The target is a bacterial protein of the HutD family, or possibly one domain of it.

Target sequence: MDYSILKKDDFITNNWSGGTTTELFIYPKDSKYKKMDFLFRLSSATVEIEESQFTHLKGVSRKLMVLEGSTHLYHKDHHNKLLKRFDTDSFEGDWSTKSIGKCRDFNLMTRLNTRGDLSVLNLEKGKSITISKSLNRWDIFYIESGKIEVNIEDNIFFLNRGDLLVIEDLKLVNLRSVDNSNIVKADISCIS

Starting design, a 90-residue minibinder: NADDDARIAAIRARVRRRLYQKAARARRRPGTTRTFTVSASLILPNGTVLTLTGTLIRNPDGSTSIRPIYHYRPRRPGDTDDSDSDSDDD

Predicted starting complex, target first:
Amino acid sequence: MDYSILKKDDFITNNWSGGTTTELFIYPKDSKYKKMDFLFRLSSATVEIEESQFTHLKGVSRKLMVLEGSTHLYHKDHHNKLLKRFDTDSFEGDWSTKSIGKCRDFNLMTRLNTRGDLSVLNLEKGKSITISKSLNRWDIFYIESGKIEVNIEDNIFFLNRGDLLVIEDLKLVNLRSVDNSNIVKADISCIS
Amino acid sequence: NADDDARIAAIRARVRRRLYQKAARARRRPGTTRTFTVSASLILPNGTVLTLTGTLIRNPDGSTSIRPIYHYRPRRPGDTDDSDSDSDDD
């Protein structure tokens, strides 16, 4: 299996009129958000204004999770949803969507035959989880809080808050919580 | 272990040096973002191939940032230790 480690301090954060956005991962590696030639993209944003209108993104499916604060999403002609910490909403990028509330969030964008889901793993200090023979094409772990020791293919390394682990075709990994930790898990697959 | 750490530190320093050299040779284009990419690979004692990919981003205001990514995979036939590659992306 292939895996990549991305450290918090190495991410690039862009400012916009209502806050900041940090691109955490984009696939394929040569794809660009501006070109819209990605299959999936992970990002985290800090929304510093109370009301925001989302950019229309044709052909993009979105999963949004709140990490801090709260927000109320309004999808014209579809649904509305209040999101508190670790709540998730699924919507399409070409919907007319606005948000009310300041928050920090985690976004998964998918295109074409790519699908994904977001969830949270809570690991108390000293607890471990072993994941083996995943059916996902990508298993992605974002350390929202705490510290995780990773054991993968006889390699041991540590992930701190804001670090990202991306595993392709996961066979075996052990995650041990050094401190009480919350991990955002992205499960990503292709349907073809 | 300390020997693997030293080898990883050496390729990290080499990747950073090459990135700054590429950026220094390239003309500035105000108002645009420029990216420069350098990769270096090692074969670890346990057969894992580590590829360090450094991306230098030169922002429109002239500021720069470097994003290293550590990629790990099983060794394949034909893999060579201490290999390099470069690319530019505008």

The site lies along the target's N-terminal stretch, from Met1 to Ile12, and takes in a patch around Asn155. The binder's third strand pairs with the target's Asp2 to Leu6 strand through backbone hydrogen bonds. Its second strand and a neighbouring loop add contacts with target Ile12 and Asn155. Every structure and effect here comes from a computer model of the interface, not from measurement. Each candidate is made from, and compared with, the baseline, meaning the best design so far.

Binder Tyr72 pairs its backbone with target Tyr3 and rests against Tyr3 and Ile5, while binder Arg73 only grazes target Met1 and Asp2. Is the p.Tyr72Val/p.Arg73Tyr candidate going to bind worse?

Prediction: Yes, worse. The model cannot place this candidate reliably, so its contacts are unknown. Valine may be too short to cover the surface that the ring covered, though either replacement could be responsible.

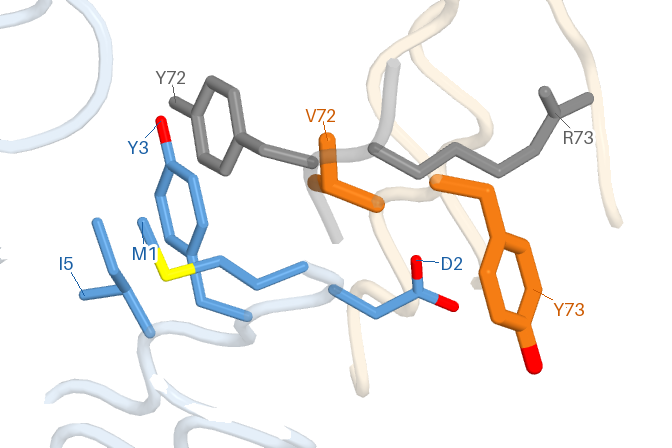
The p.Tyr72Val/p.Arg73Tyr candidate laid onto the baseline pose, with old side chains in gray, new ones in orange, and target Met1, Asp2, Tyr3 and Ile5 in blue. These views use one predicted model apiece and draw its polar contacts as dashes; a bond that most other predictions lack is treated as absent in the text.

Binder Tyr70 shares a backbone hydrogen bond with target Ile5, which binder Tyr72 also touches. Is it correct to say that p.Tyr70Trp/p.Tyr72Ala outperforms the baseline?

Prediction: Incorrect; it underperforms. No dependable arrangement emerges. Alanine gives up the ring at 72, and tryptophan may crowd position 70, but the effects cannot be separated.

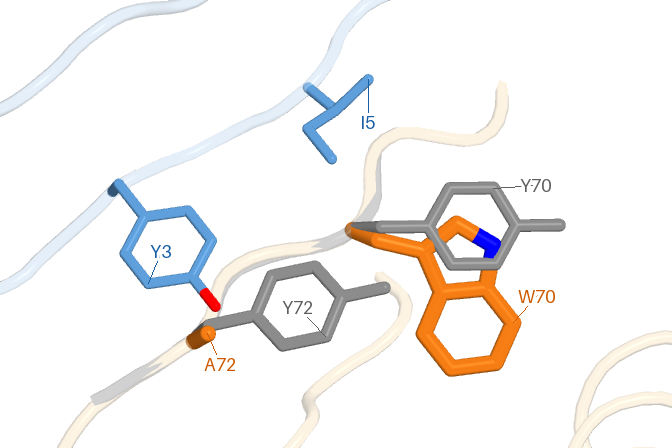
The p.Tyr70Trp/p.Tyr72Ala candidate laid onto the baseline pose, beside target Tyr3 and Ile5.

Asn46, in a binder loop, hydrogen-bonds to target Asn155. Does p.Asn46Thr retain, exceed or fall short of the baseline's binding?

Prediction: It exceeds it by a wide margin and becomes the baseline. Thr46 keeps the hydrogen bond and also nestles against target Asp154 and Asn155. Elsewhere, binder Ser65 now meets target Ile12, and binder Tyr72 reaches target Phe157. Threonine carries both a hydroxyl and a methyl group, which probably lets it bond and pack at once.

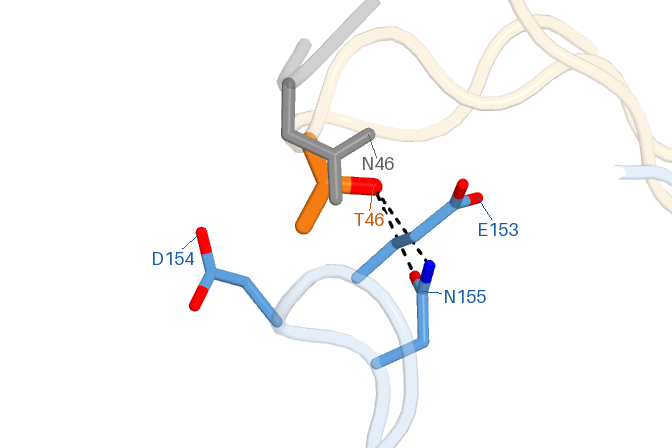
The p.Asn46Thr replacement with target Glu153, Asp154 and Asn155.

Tyr20, in the binder's first helix, has no lasting contact with the target. Is binding increased, decreased or unchanged by p.Tyr20Arg?

Prediction: Essentially unchanged, and the baseline stays. Arginine finds no steady partner either, so its charge probably lies too far away to matter.

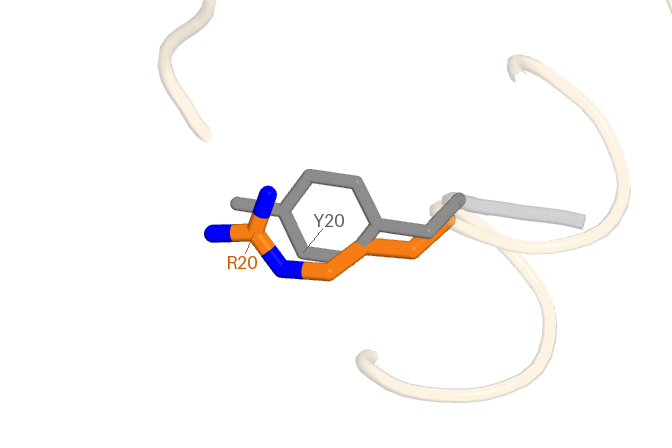
The p.Tyr20Arg replacement, with no target residue near enough to draw.

On the binder's third strand, Ile69 leans on target Leu6, and Arg73 brushes target Met1 and Asp2. What does p.Ile69Gly/p.Arg73Lys do to affinity?

Prediction: It lowers it sharply, leaving the binder's placement uncertain. Glycine is the likelier cause, since it removes a hydrophobic contact and favors strands poorly, whereas lysine keeps the charge at 73. Neither replacement is tested alone.

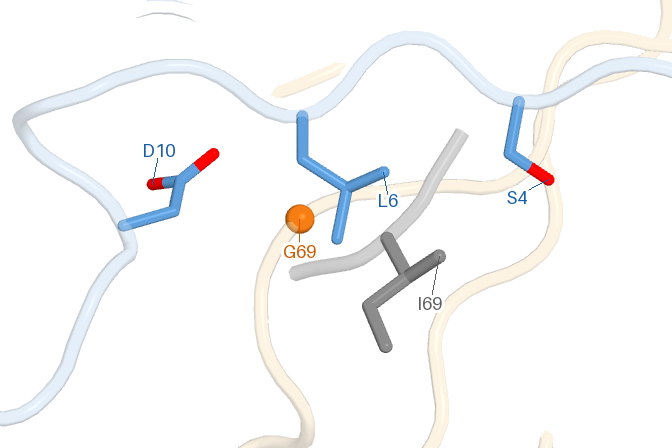
The p.Ile69Gly replacement with target Ser4, Leu6 and Asp10.

Binder Tyr70 holds target Ile5 through its backbone. True or false: would p.Tyr70Glu boost affinity?

Prediction: False; affinity goes down. Glu70 keeps the backbone bond, but binder Tyr72 loses touch with target Phe157. A carboxylate may be unwelcome near the target's nonpolar Ile5 and acidic Asp10, so the side chain can matter even where the backbone makes the bond.

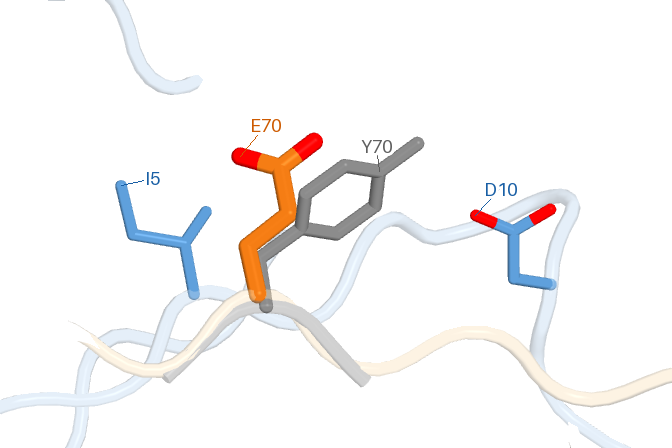
The p.Tyr70Glu replacement with target Ile5 and Asp10.

Binder Ala23, in the first helix, makes no persistent target contact. Binder Tyr72 pairs with target Tyr3 and lies against Tyr3, Ile5 and Phe157. Is p.Ala23Leu/p.Tyr72Phe going to bind worse?

Prediction: No, about equally, and neither replacement is kept. Leu23 stays out of the interface, while Phe72 reproduces tyrosine's contacts. This suggests that the ring does the work and the hydroxyl is dispensable.

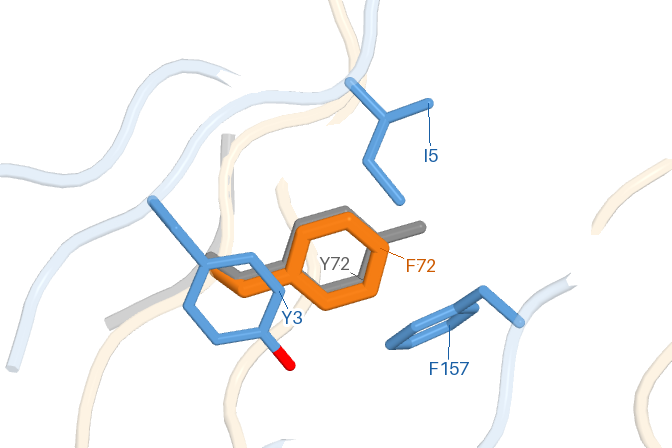
The p.Tyr72Phe replacement with target Tyr3, Ile5 and Phe157.

In the binder's third strand, Arg67 forms a salt bridge with target Glu23, and Pro68 sits against target Asp10. Is it correct to say that p.Arg67Ser/p.Pro68Met outperforms the baseline?

Prediction: Correct; it does far better, and both replacements join Thr46 in the baseline. Ser67 trades the salt bridge for contact with target Ile12. Met68 still touches Asp10 and adds a backbone hydrogen bond to it. Binder Ile57 regains the contact with target Ile12 that it had at the start, while binder Tyr72 leaves target Phe157. Proline lacks an amide hydrogen, so replacing it plausibly extends the backbone pairing, although serine may share the credit.

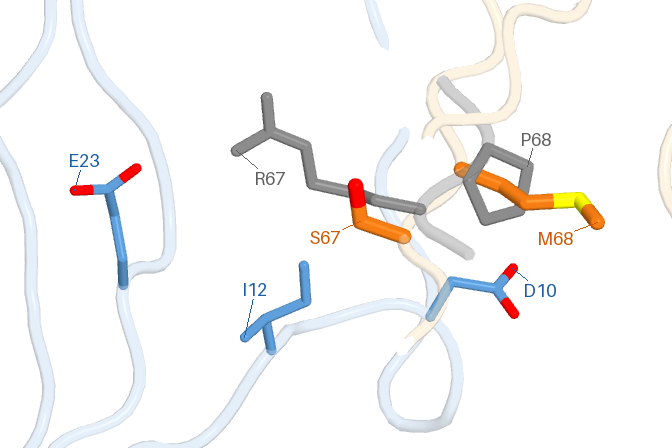
The p.Arg67Ser/p.Pro68Met replacements with target Asp10, Ile12 and Glu23.

Binder Ser65, earlier in that strand, touches target Ile12. Does p.Ser65Asn retain, exceed or fall short of the baseline's binding?

Prediction: It retains it, and Ser65 stays. Asparagine makes the same contact, suggesting that either small polar side chain serves.

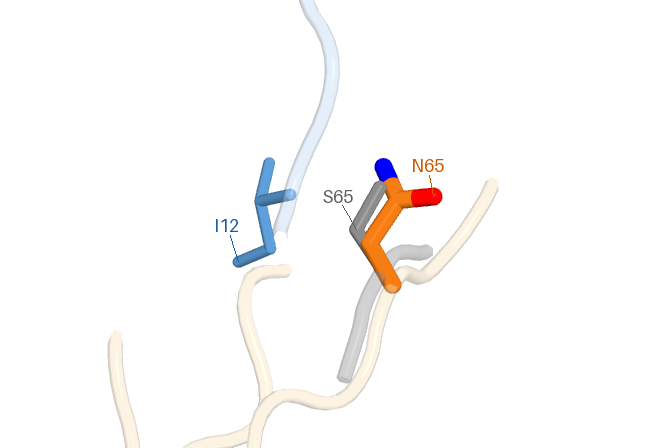
The p.Ser65Asn replacement beside target Ile12.

Ile57, on the binder's second strand, presses against target Ile12, while binder Tyr72 pairs with target Tyr3 and covers Tyr3 and Ile5. Is binding increased, decreased or unchanged by p.Ile57Glu/p.Tyr72Asp?

Prediction: Greatly decreased. The model settles on no trustworthy complex. Both replacements bring negative charge to largely nonpolar contacts, where shedding water is costly, so either or both may explain the loss.

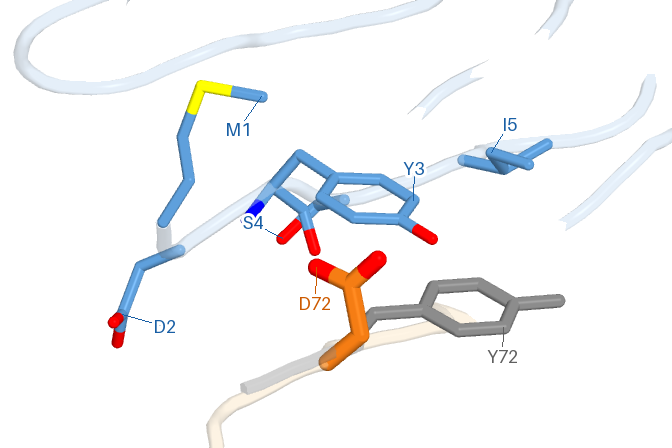
The p.Tyr72Asp replacement laid onto the baseline pose, with target Met1 through Ile5.

Binder Ile66 only skims target Asp10, Phe11 and Ile12, while binder Met68 touches Asp10 and bonds to its backbone. What does p.Ile66Phe/p.Met68Leu do to affinity?

Prediction: It leaves it about level, and the baseline stands. Phe66 remains peripheral, and Leu68 preserves methionine's interactions. Position 68 apparently has no need of methionine itself as long as the backbone pairing holds.

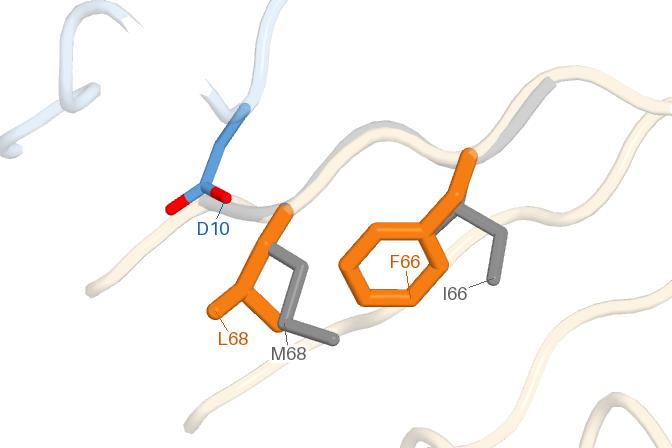
The p.Ile66Phe/p.Met68Leu replacements with target Asp10.

Binder Thr80 lies in a loop beyond the third strand, without a stable target partner. True or false: would p.Thr80Val boost affinity?

Prediction: False; affinity stays about level, and Thr80 remains. Valine does not engage the target either, which likely explains the indifference.

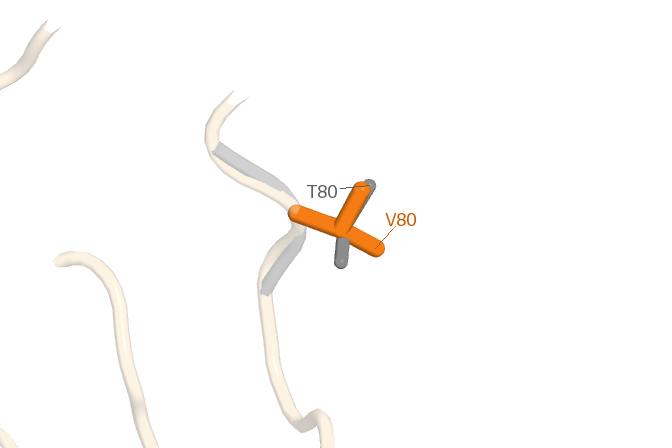
The p.Thr80Val replacement, with no target residue close enough to show.

From the binder's first helix, Arg12 forms a salt bridge with target Asp10. Is p.Arg12Gln going to bind worse?

Prediction: Yes, far worse. Gln12 has no lasting hold on the target. Being shorter and neutral, it cannot replace the charge pair, whose loss is the probable cause.

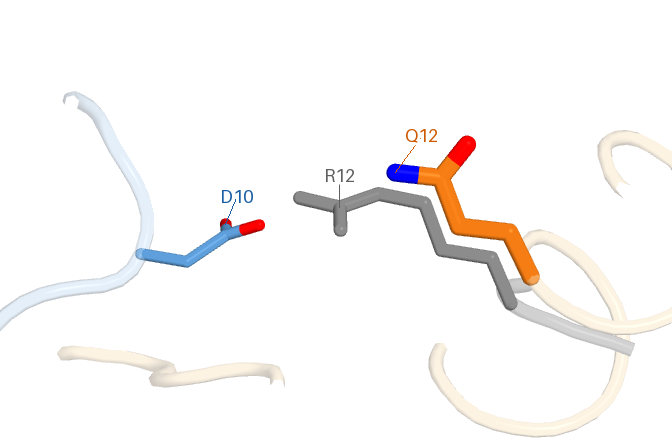
The p.Arg12Gln replacement with target Asp10.

The p.Arg12Ala replacement trims that same partner of target Asp10 to a methyl group. Is it correct to say that this candidate outperforms the baseline?

Prediction: Incorrect; it underperforms. Ala12 makes no steady contact, but binder Arg16 now forms a salt bridge with Asp10. That substitute may compensate in part, which would explain a milder loss than with glutamine.

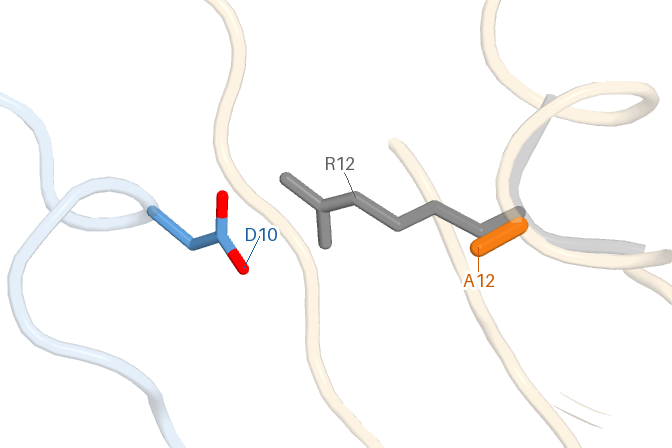
The p.Arg12Ala replacement with target Asp10.

Binder Ile57 makes a hydrophobic contact with target Ile12. Does p.Ile57Leu retain, exceed or fall short of the baseline's binding?

Prediction: It retains it, without displacing the baseline. Leucine meets Ile12 as well, so nonpolar bulk seems to matter more than where the side chain branches.

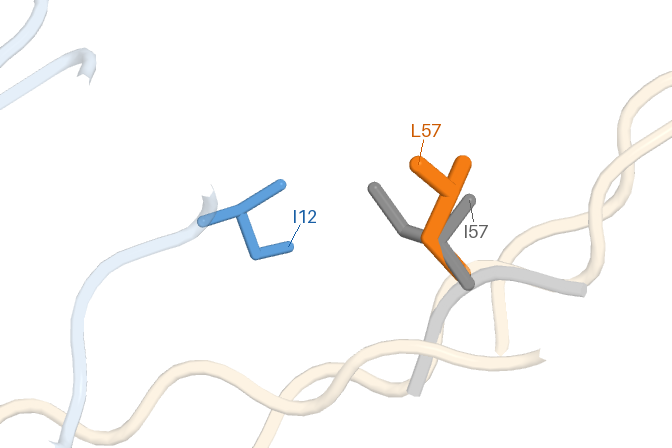
The p.Ile57Leu replacement beside target Ile12.

Binder Arg12 pairs its charge with target Asp10, and binder Tyr72 bonds to the backbone of target Tyr3 while covering Tyr3 and Ile5. Is binding increased, decreased or unchanged by p.Arg12Glu/p.Tyr72Asn?

Prediction: Decreased by a large margin, with no reliable placement from which to read contacts. Glutamate would be expected to repel Asp10, and asparagine offers no ring for packing. Their shares of the loss are unknown.

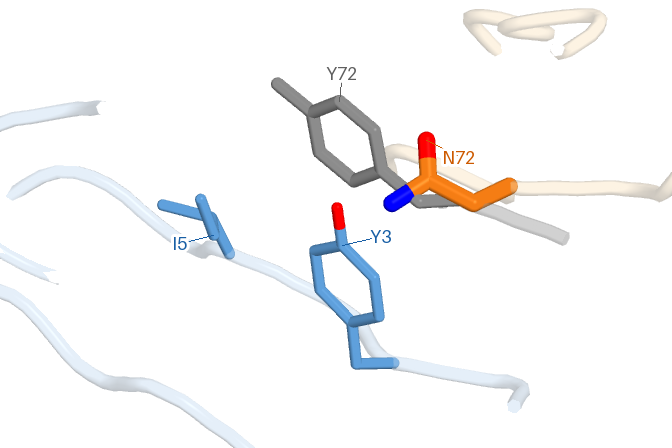
The p.Tyr72Asn replacement laid onto the baseline pose, with target Tyr3 and Ile5.

Binder Met68 touches target Asp10 and pairs with its backbone, while binder His71 lies against target Asp2 and hydrogen-bonds to it. What does p.Met68His/p.His71Lys do to affinity?

Prediction: It lowers it steeply. His68 still touches and hydrogen-bonds to Asp10, but the backbone-to-backbone bond is gone. Lys71 loses Asp2 and only grazes target Tyr3 and Ser4. Either loss could be responsible, and a positive charge alone apparently does not secure a nearby aspartate.

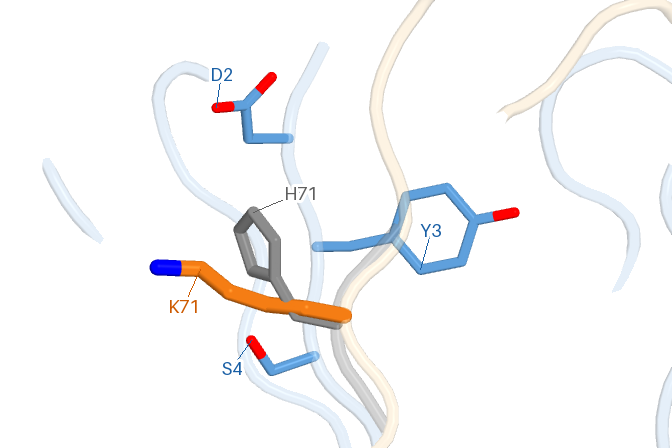
The p.His71Lys replacement with target Asp2, Tyr3 and Ser4.

The best design overall is p.Asn46Thr/p.Arg67Ser/p.Pro68Met. It is predicted to bind far better than the starting design, and its interface is modelled with confidence.

Final sequence: NADDDARIAAIRARVRRRLYQKAARARRRPGTTRTFTVSASLILPTGTVLTLTGTLIRNPDGSTSISMIYHYRPRRPGDTDDSDSDSDDD

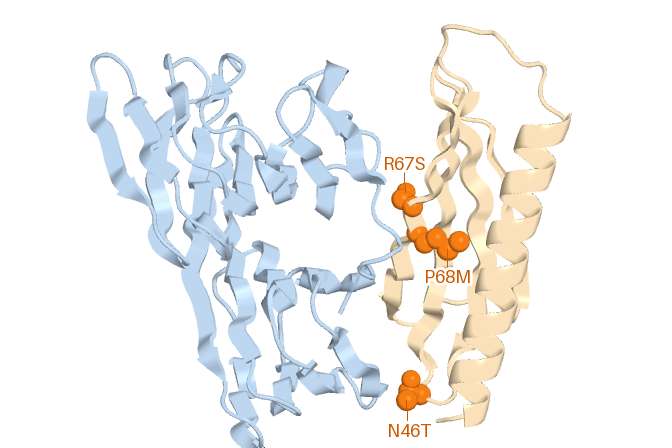
The whole final complex, with the target in pale blue, the binder in pale orange and the side chains of p.Asn46Thr/p.Arg67Ser/p.Pro68Met as orange spheres.

The predictions favor a binder strand whose backbone pairs with target Asp10, Ile5 and Tyr3 through positions 68, 70 and 72. They prefer methionine or leucine at 68, tyrosine over glutamate at 70, and an aromatic ring at 72, with or without its hydroxyl. Binder Ile69 against target Leu6 and binder His71 against target Asp2 also appear worth keeping. The evidence for 68, 69, 71 and 72 comes only from combined replacements.

Around that strand, the predictions favor arginine at binder position 12 to pair with target Asp10, and threonine at 46 to fit against target Asp154 and Asn155, where binder Thr48 also makes a hydrogen bond. Target Ile12 is well served by isoleucine or leucine at binder position 57, alongside small polar residues at 65 and 67. The changes to avoid are removing binder Arg12 or putting an acid at 70 and, less certainly, placing proline at 68, glycine at 69, an acid at 57 or a small nonaromatic side chain at 72.